# A minibinder on the surface of a Helicobacter lysozyme

A proline stands out in this site on a lysozyme from an unclassified Helicobacter. It lies in a helical stretch among valine and leucine side chains, with an arginine beside it and a pair of lysines further along.

Target sequence: MNKQALEFIKSHEGFSAKPYLDTANIETIGYGRNLSAYPLSEDEQREILINEGRYSKEDAQEWLINQLQKLENELNKYHWFKKLDTYRQAIVLDMAYNLGVPRLLLFKKMILALNSGDYASASREMLNSGWAMQVKSRASKLAIAMREIKQNDEVNA

Starting binder: MEILLEDFKTLEEKKAYLRESARRFLAEDLAFVEKQGLSPEERARKKAQMKRDYAEALEEIIRELEQ

Backbone model:
């Protein structure tokens, strides 16, 4: 499980203990959990009821860690993702968490750039999208991060 | 958290969702381009590029899924 991705997602999604409607009118809870796609289990509903109607940060993080593992497993099927350094994998995981895998895969030019190690072009293609303009600062932060030379890249590459 | 491709049970369901996704997301990108205050020529060029990029990406993804 990619810890950097976990930190990106928690930071960008924020936390909500109660259901709310996101900008697309989708019922959401915790760290950006889409309740239409991923409804609460009976056990989760019981725990929330016992906790004065609030979804705990601990339970929300547990769910997020499990979902992030599933997302990572799915993207690890693609050679272009597997060969990325851990930090750039985290950037892509944060995007995919927000966009979904089907939409992420439609970023052909970004993926081609990632596959060739051209992170400047990948960063530019991330911003050349309706997604980037909808999420604004999240896309800008990730695009800047995509270009960065990290200590781990220089040491572990 | 948005949907995973592996949330679908069949190849045909995955393909159908990808086609619908490409249509919706292209429409969002085109609508966004209309709001950018570009010259008419730049706007048309950017929209045409986005249409080509989505079509190429969709064809490639579907081809990969069929392997």
């Amino acid at each position: 499980m990619n810890k950097q991705a976990l930190e990106f997602i928690k930071s960008h999604e924020g936390f909500s203990a109660k259901p709310y409607l996101d900008t697309a009118n989708i019922e959401t809870i915790g760290y950006g959990r889409n309740l239409s796609a991923y409804p609460l289990s009976e056990d989760e509903q019981r725990e929330i009821l016992i906790n004065e109607g609030r979804y705990s940060k601990e339970d929300a993080q547990e769910w997020l860690i499990n979902q992030l593992q599933k997302l990572e497993n799915e993207l690890n099927k693609y050679h272009w993702f597997k060969k990325l350094d851990t930090y750039r994998q985290a950037i892509v995981l944060d995007m995919a968490y927000n966009l979904g895998v089907p939409r992420l895969l439609l970023f052909k030019k970004m993926i081609l750039a990632l596959n060739s190690g051209d992170y400047a072009s990948a960063s530019r293609e991330m911003l050349n999208s309706g997604w980037a303009m909808q999420v604004k600062s999240r896309a800008s932060k990730l695009a800047i991060a995509m270009r960065e030379i990290k200590q781990n890249d220089e040491v572990n590459a | 958290m948005e949907i995973l491709l592996e949330d679908f049970k069949t190849l045909e369901e995955k393909k159908a969702y990808l086609r619908e996704s490409a249509r919706r997301f292209l429409a969002e990108d085109l609508a966004f381009v209309e709001k950018q205050g570009l010259s008419p020529e730049e706007r048309a060029r950017k929209k045409a590029q986005m249409k080509r990029d989505y079509a190429e990406a969709l064809e490639e993804i579907i081809r990969e899924l069929e392997q």

The 67-residue binder laid its N-terminal loop along the target, while two helices covered that proline, Pro102, and the nearby Leu105 and Leu106. Nothing was measured: all structures and outcomes described here were computed. Every mutation was in the binder, and each variant was made from, and compared with, the best design so far.

## 1. Ile61→Arg

Ile61, in the binder's second helix, rested against the target's Leu105 and Leu106. With arginine there, the modelled interaction got weaker, and the binder could not be placed reliably. A long, positively charged side chain probably suited these leucines poorly.

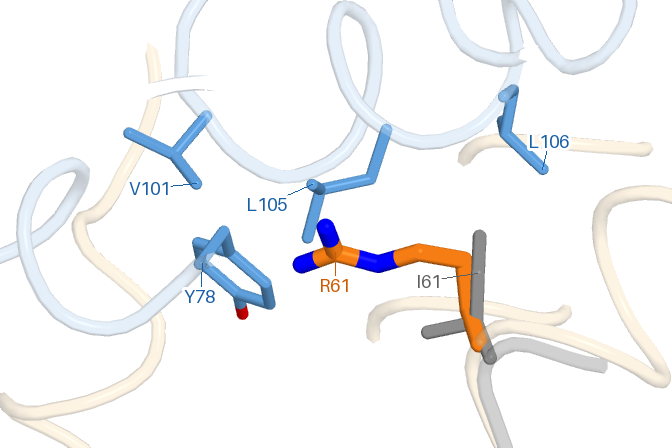
Ile61→Arg overlaid on the earlier pose, with the old side chain gray, the new one orange, and target Tyr78, Val101, Leu105 and Leu106 blue. Dashes in these pictures mark polar contacts in a single prediction; the text follows the consensus of the predictions, so the two can differ.

## 2. Tyr17→Asn

Tyr17, in the first helix, lay against target Pro102. The asparagine variant scored below the starting design, and its position was uncertain. Aromatic rings stack well on proline, and a small amide presumably could not replace that surface.

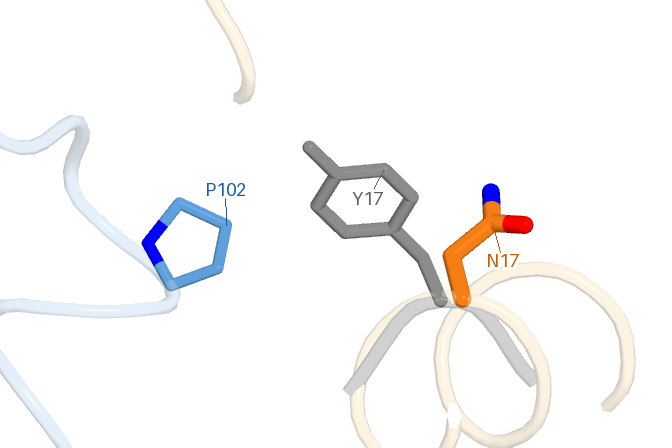
Tyr17→Asn overlaid on the earlier pose, beside target Pro102.

## 3. Asp7→Ser/Glu56→Leu

The loop's Asp7 hydrogen-bonded to target Tyr38, and Glu56 in the second helix formed a salt bridge with target Lys108. Replacing both weakened the modelled interaction. No dependable arrangement emerged. Leucine cannot form a salt bridge, but either mutation could have been responsible.

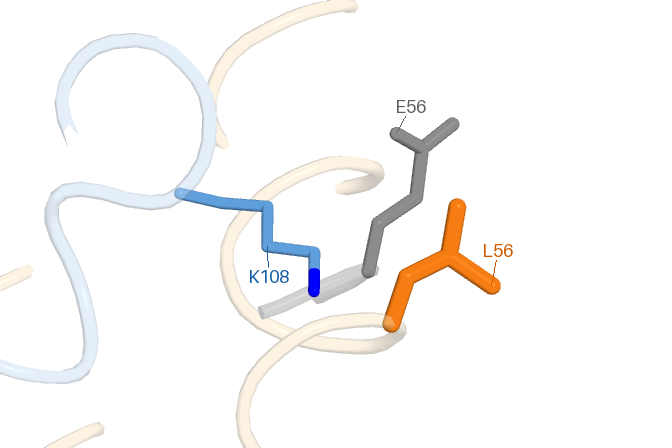
Glu56→Leu beside target Lys108.

## 4. Glu6→Lys

In the loop, Glu6 paired with target Lys77 and made a backbone hydrogen bond to target Glu74, whose like charge lay close by. The charge reversal scored below the starting design. The binder's placement was doubtful, but lysine may simply have traded repulsion from Glu74 for repulsion from Lys77.

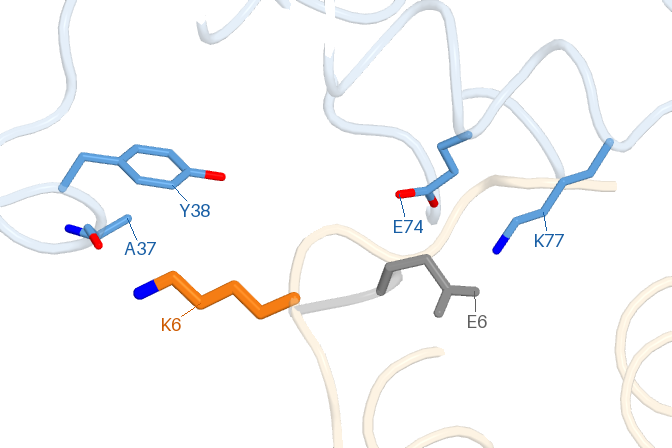
Glu6→Lys overlaid on the earlier pose, near target Tyr38, Glu74 and Lys77.

## 5. Phe25→Met

Phe25, in the first helix, leaned on target Arg103. Methionine made the modelled interaction much stronger and was carried forward. It kept the Arg103 contact and also reached the target's Leu106 and Phe107, although binder Ala57 lost touch with Leu106. The flexible, unbranched chain probably fitted a nonpolar recess that the rigid ring could not enter.

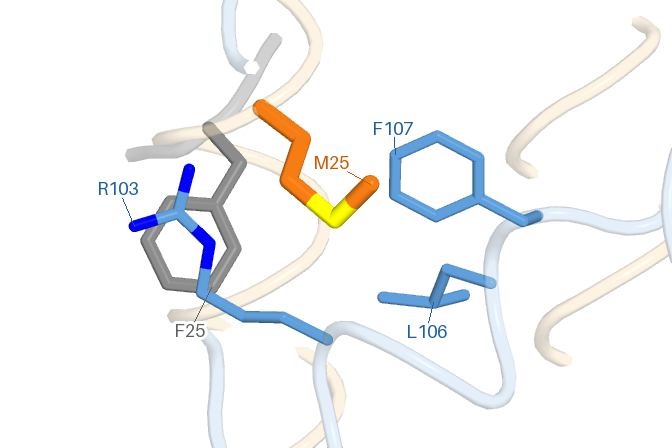
Phe25→Met with target Arg103, Leu106 and Phe107.

## 6. Ile3→Val/Met25→Asn

The loop's Ile3 shared a backbone hydrogen bond with target Val101, while Met25 touched target Arg103, Leu106 and Phe107. This variant scored far below the best design so far and had no trustworthy pose. A short polar side chain in methionine's place seemed the likelier cause, though the mutations were not separated.

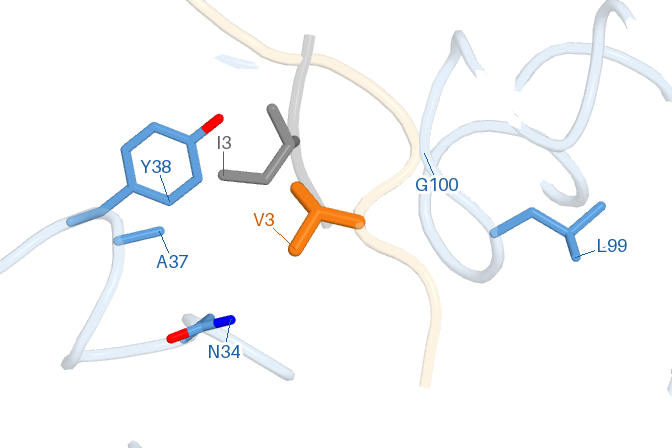
Ile3→Val overlaid on the earlier pose, near target Asn34, Ala37 and Tyr38.

## 7. Glu6→Ser/Gln49→Glu

Glu6 sat by the target's Glu74 and Lys77, whereas Gln49, in the second helix, had no lasting partner. The modelled interaction got stronger, and both mutations were kept. Ser6 retained the backbone bond to Glu74 and added a side-chain hydrogen bond, and Glu49 formed a salt bridge with target Lys109. Binder Lys35 also met target Met133, and binder Ala57 regained target Leu106. Relieved repulsion, the new charge pair or both could explain the gain.

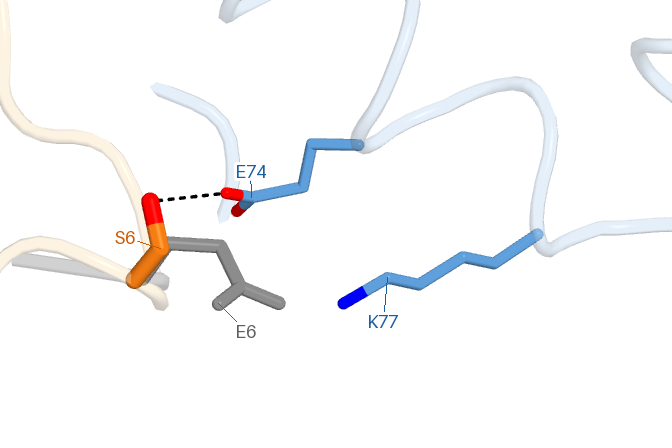
Glu6→Ser with target Glu74 and Lys77.

## 8. Met25→Leu/Glu49→Tyr

Met25 nestled among target Arg103, Leu106 and Phe107, and Glu49 paired with target Lys109. A much weaker modelled interaction followed. Leu25 missed Phe107, and Tyr49 found no steady partner. Target Lys108 also switched its salt bridge from binder Glu56 to Glu60. Leucine's shorter reach and the missing charge may both have mattered.

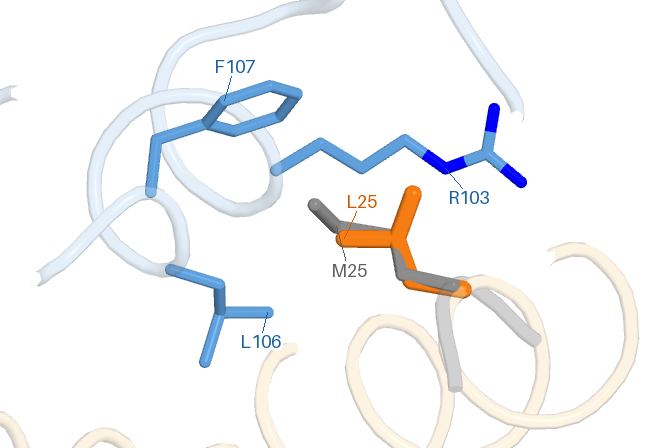
Met25→Leu with target Arg103, Leu106 and Phe107.

## 9. Glu2→Gln/Ile61→Gln

The loop's Glu2 shared a backbone bond with target Tyr97 and touched Asn98 and Leu99 beside it; Ile61 covered target Leu105 and Leu106. The variant scored about level with the best design so far and was not kept. Gln2 preserved the backbone bond, while Gln61 left the leucines and hydrogen-bonded to the backbone of target Pro102, perhaps offsetting the lost packing.

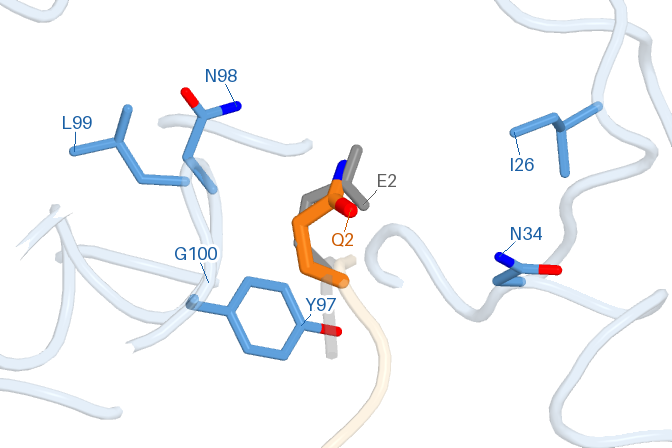
Glu2→Gln near target Tyr97, Asn98, Leu99 and Gly100.

## 10. Glu2→Asp/Glu28→Leu

Glu2 lay along target Tyr97, Asn98 and Leu99, and Glu28, in the first helix, only grazed target Arg103, Gly130 and Gln134. The pair scored below the best design so far. Yet Asp2 gained a salt bridge to Arg103, and Leu28 settled against Gly130 and Gln134. Some packing on target Asn98 and Lys109 disappeared, but the contacts did not clearly explain the decline.

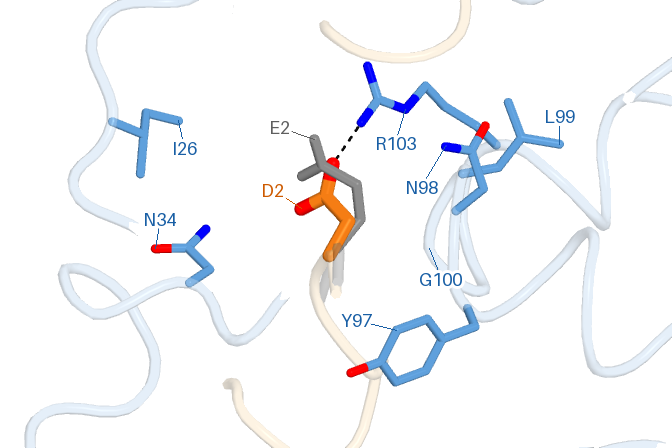
Glu2→Asp near target Tyr97, Asn98, Leu99 and Arg103.

## 11. Asp7→Asn/Glu56→Ala

Asp7 touched and hydrogen-bonded to target Tyr38, and Glu56 paired with target Lys108. Without these acids, the modelled interaction got much weaker. Asn7 kept the hydrogen bond but not the packing, and Ala56 made no steady contact. As in variant 3, losing the salt bridge was a plausible cause, but one that could not be separated from the change at position 7.

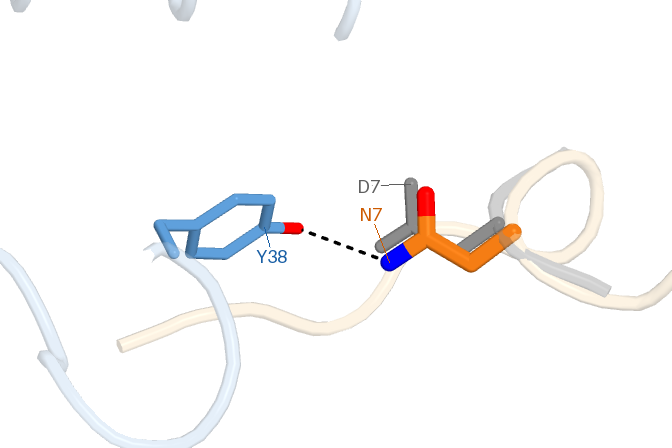
Asp7→Asn beside target Tyr38.

## 12. Leu4→Lys/Leu18→Met

The loop's Leu4 lay against target Lys70 and Leu71, and the first helix's Leu18 against target Pro102. The variant scored far below the best design so far. Even so, Lys4 added hydrogen bonds to target Tyr38 and Gln67, and Met18 reached target Leu106. Confining a positive charge next to Lys70 may have cost more than these contacts returned.

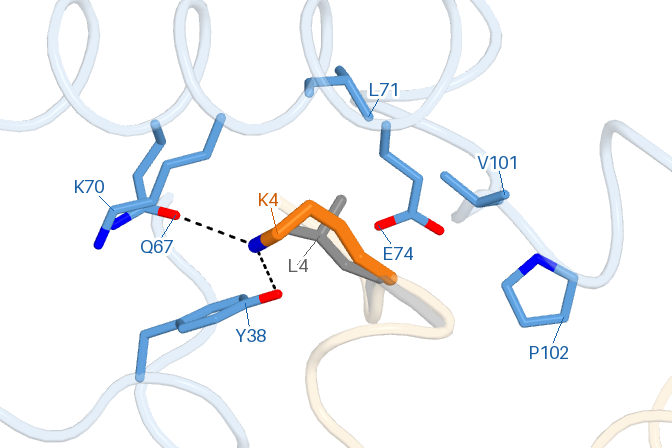
Leu4→Lys among target Tyr38, Gln67, Lys70 and Leu71.

## 13. Tyr17→Leu

Tyr17 still covered target Pro102. Leucine weakened the modelled interaction, although it too touched the proline, now joined by binder Ser21. Together with the asparagine result, this suggested that the proline favored a broad aromatic face, and that hydrophobicity alone was not enough.

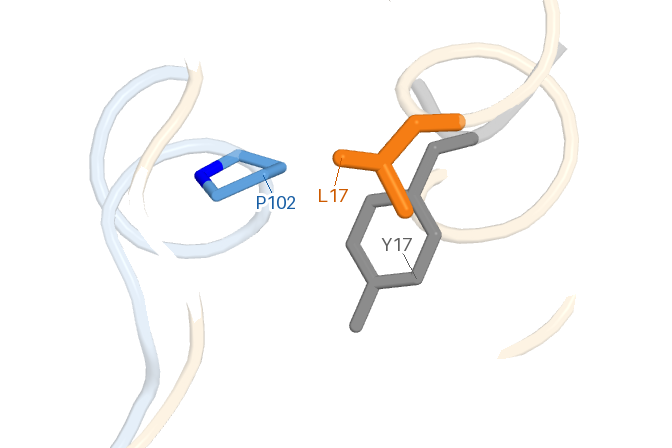
Tyr17→Leu beside target Pro102.

## 14. Ile61→Tyr/Glu64→Tyr

Ile61 contacted target Leu105 and Leu106, while Glu64, a helical turn further on, brushed target Tyr78. The two tyrosines left the modelled interaction much weaker. Tyr61 touched only Leu105, Tyr64 met target Lys77, and several contacts of the binder's loop shifted. The bulky rings may have disturbed how the binder sat.

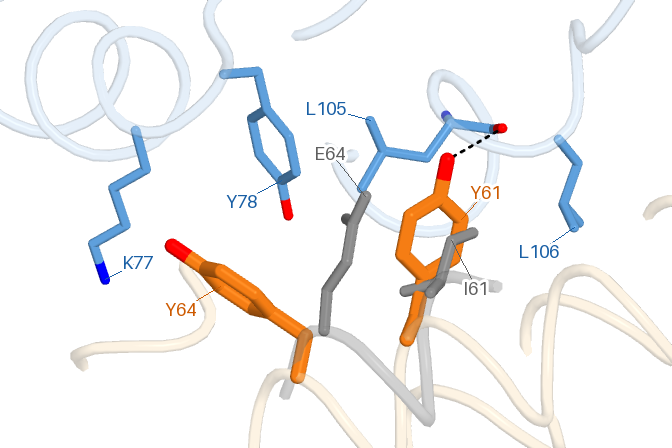
Ile61→Tyr/Glu64→Tyr with target Lys77, Tyr78, Leu105 and Leu106.

## 15. Leu4→Met/Ile61→Lys

Leu4 rested on target Lys70 and Leu71, and Ile61 on target Leu105 and Leu106. This combination scored far below the best design so far. Met4 extended to target Glu74 and Val101, but both Lys61 and binder Ala22 lacked contact with Leu106. The result echoed that of arginine at position 61, although methionine may have contributed.

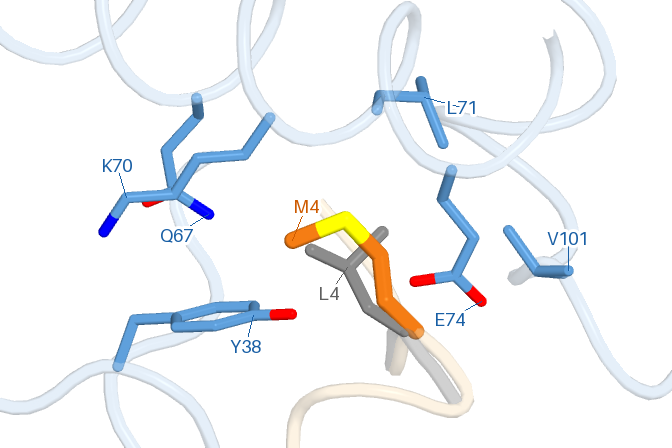
Leu4→Met among target Lys70, Leu71, Glu74 and Val101.

## 16. Ile3→Lys/Leu30→Ala

Ile3 held target Val101 through a backbone hydrogen bond, and Leu30, in the first helix, had no consistent contact with the target. The modelled interaction got stronger, and both mutations were kept. Lys3 preserved the bond and touched target Ala37, binder Glu28 settled against target Gln134, and Ala30 stayed off the interface. These small differences did not reveal which mutation helped.

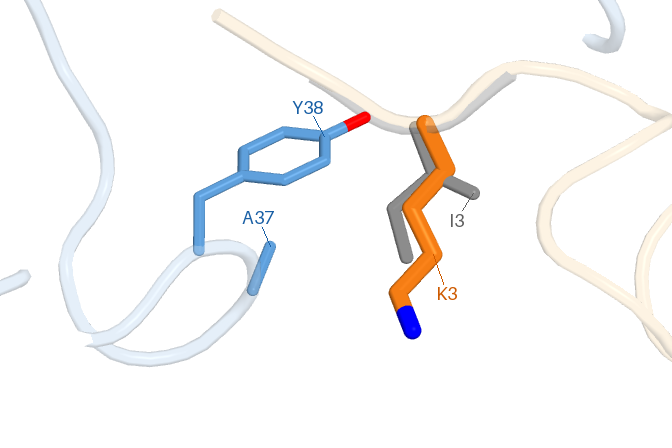
Ile3→Lys beside target Ala37 and Tyr38.

## The resulting design

Variant 16 was the best overall. It carried Ile3→Lys/Glu6→Ser/Phe25→Met/Leu30→Ala/Gln49→Glu and scored far above the starting design, with a confidently predicted interface.

Final binder: MEKLLSDFKTLEEKKAYLRESARRMLAEDAAFVEKQGLSPEERARKKAEMKRDYAEALEEIIRELEQ

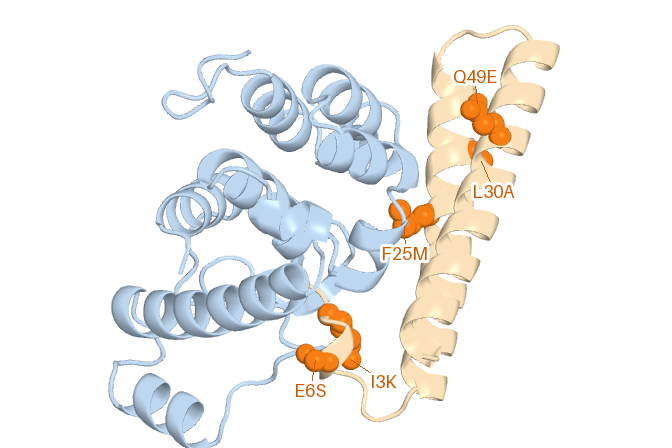
The final complex, with the target pale blue, the binder pale orange, and side chains that differ from the start as orange spheres.

## What this target wants from a binder

The predictions favored a closely fitted nonpolar center. Methionine at binder position 25, reaching target Arg103, Leu106 and Phe107, gave the only gain traceable to a single mutation. Tyrosine at 17 was preferred over target Pro102, and isoleucine at 61 suited target Leu105 and Leu106, although glutamine was tolerated in one pairing.

Around that center, the favored design matched acids to the target's bases: binder Glu28 to Arg103, Glu56 to Lys108, and Glu49 and Asp53 to Lys109. Its loop was anchored by backbone hydrogen bonds, with leucine at 4 against target Lys70 and Leu71, a small neutral hydrogen-bond donor at 6 facing target Glu74, and aspartate at 7 facing target Tyr38. Lysine at 3 and alanine at 30 were favored as a pair.

The predictions argued against positive charge at binder positions 6 and 61, and against removing the ring at 17. Paired mutations also cast doubt on asparagine or leucine at 25, lysine at 4, tyrosines at 61 and 64, and loss of the acids at 7 and 56. Extra contacts alone were a poor guide, since several variants gained them while the modelled interaction got weaker.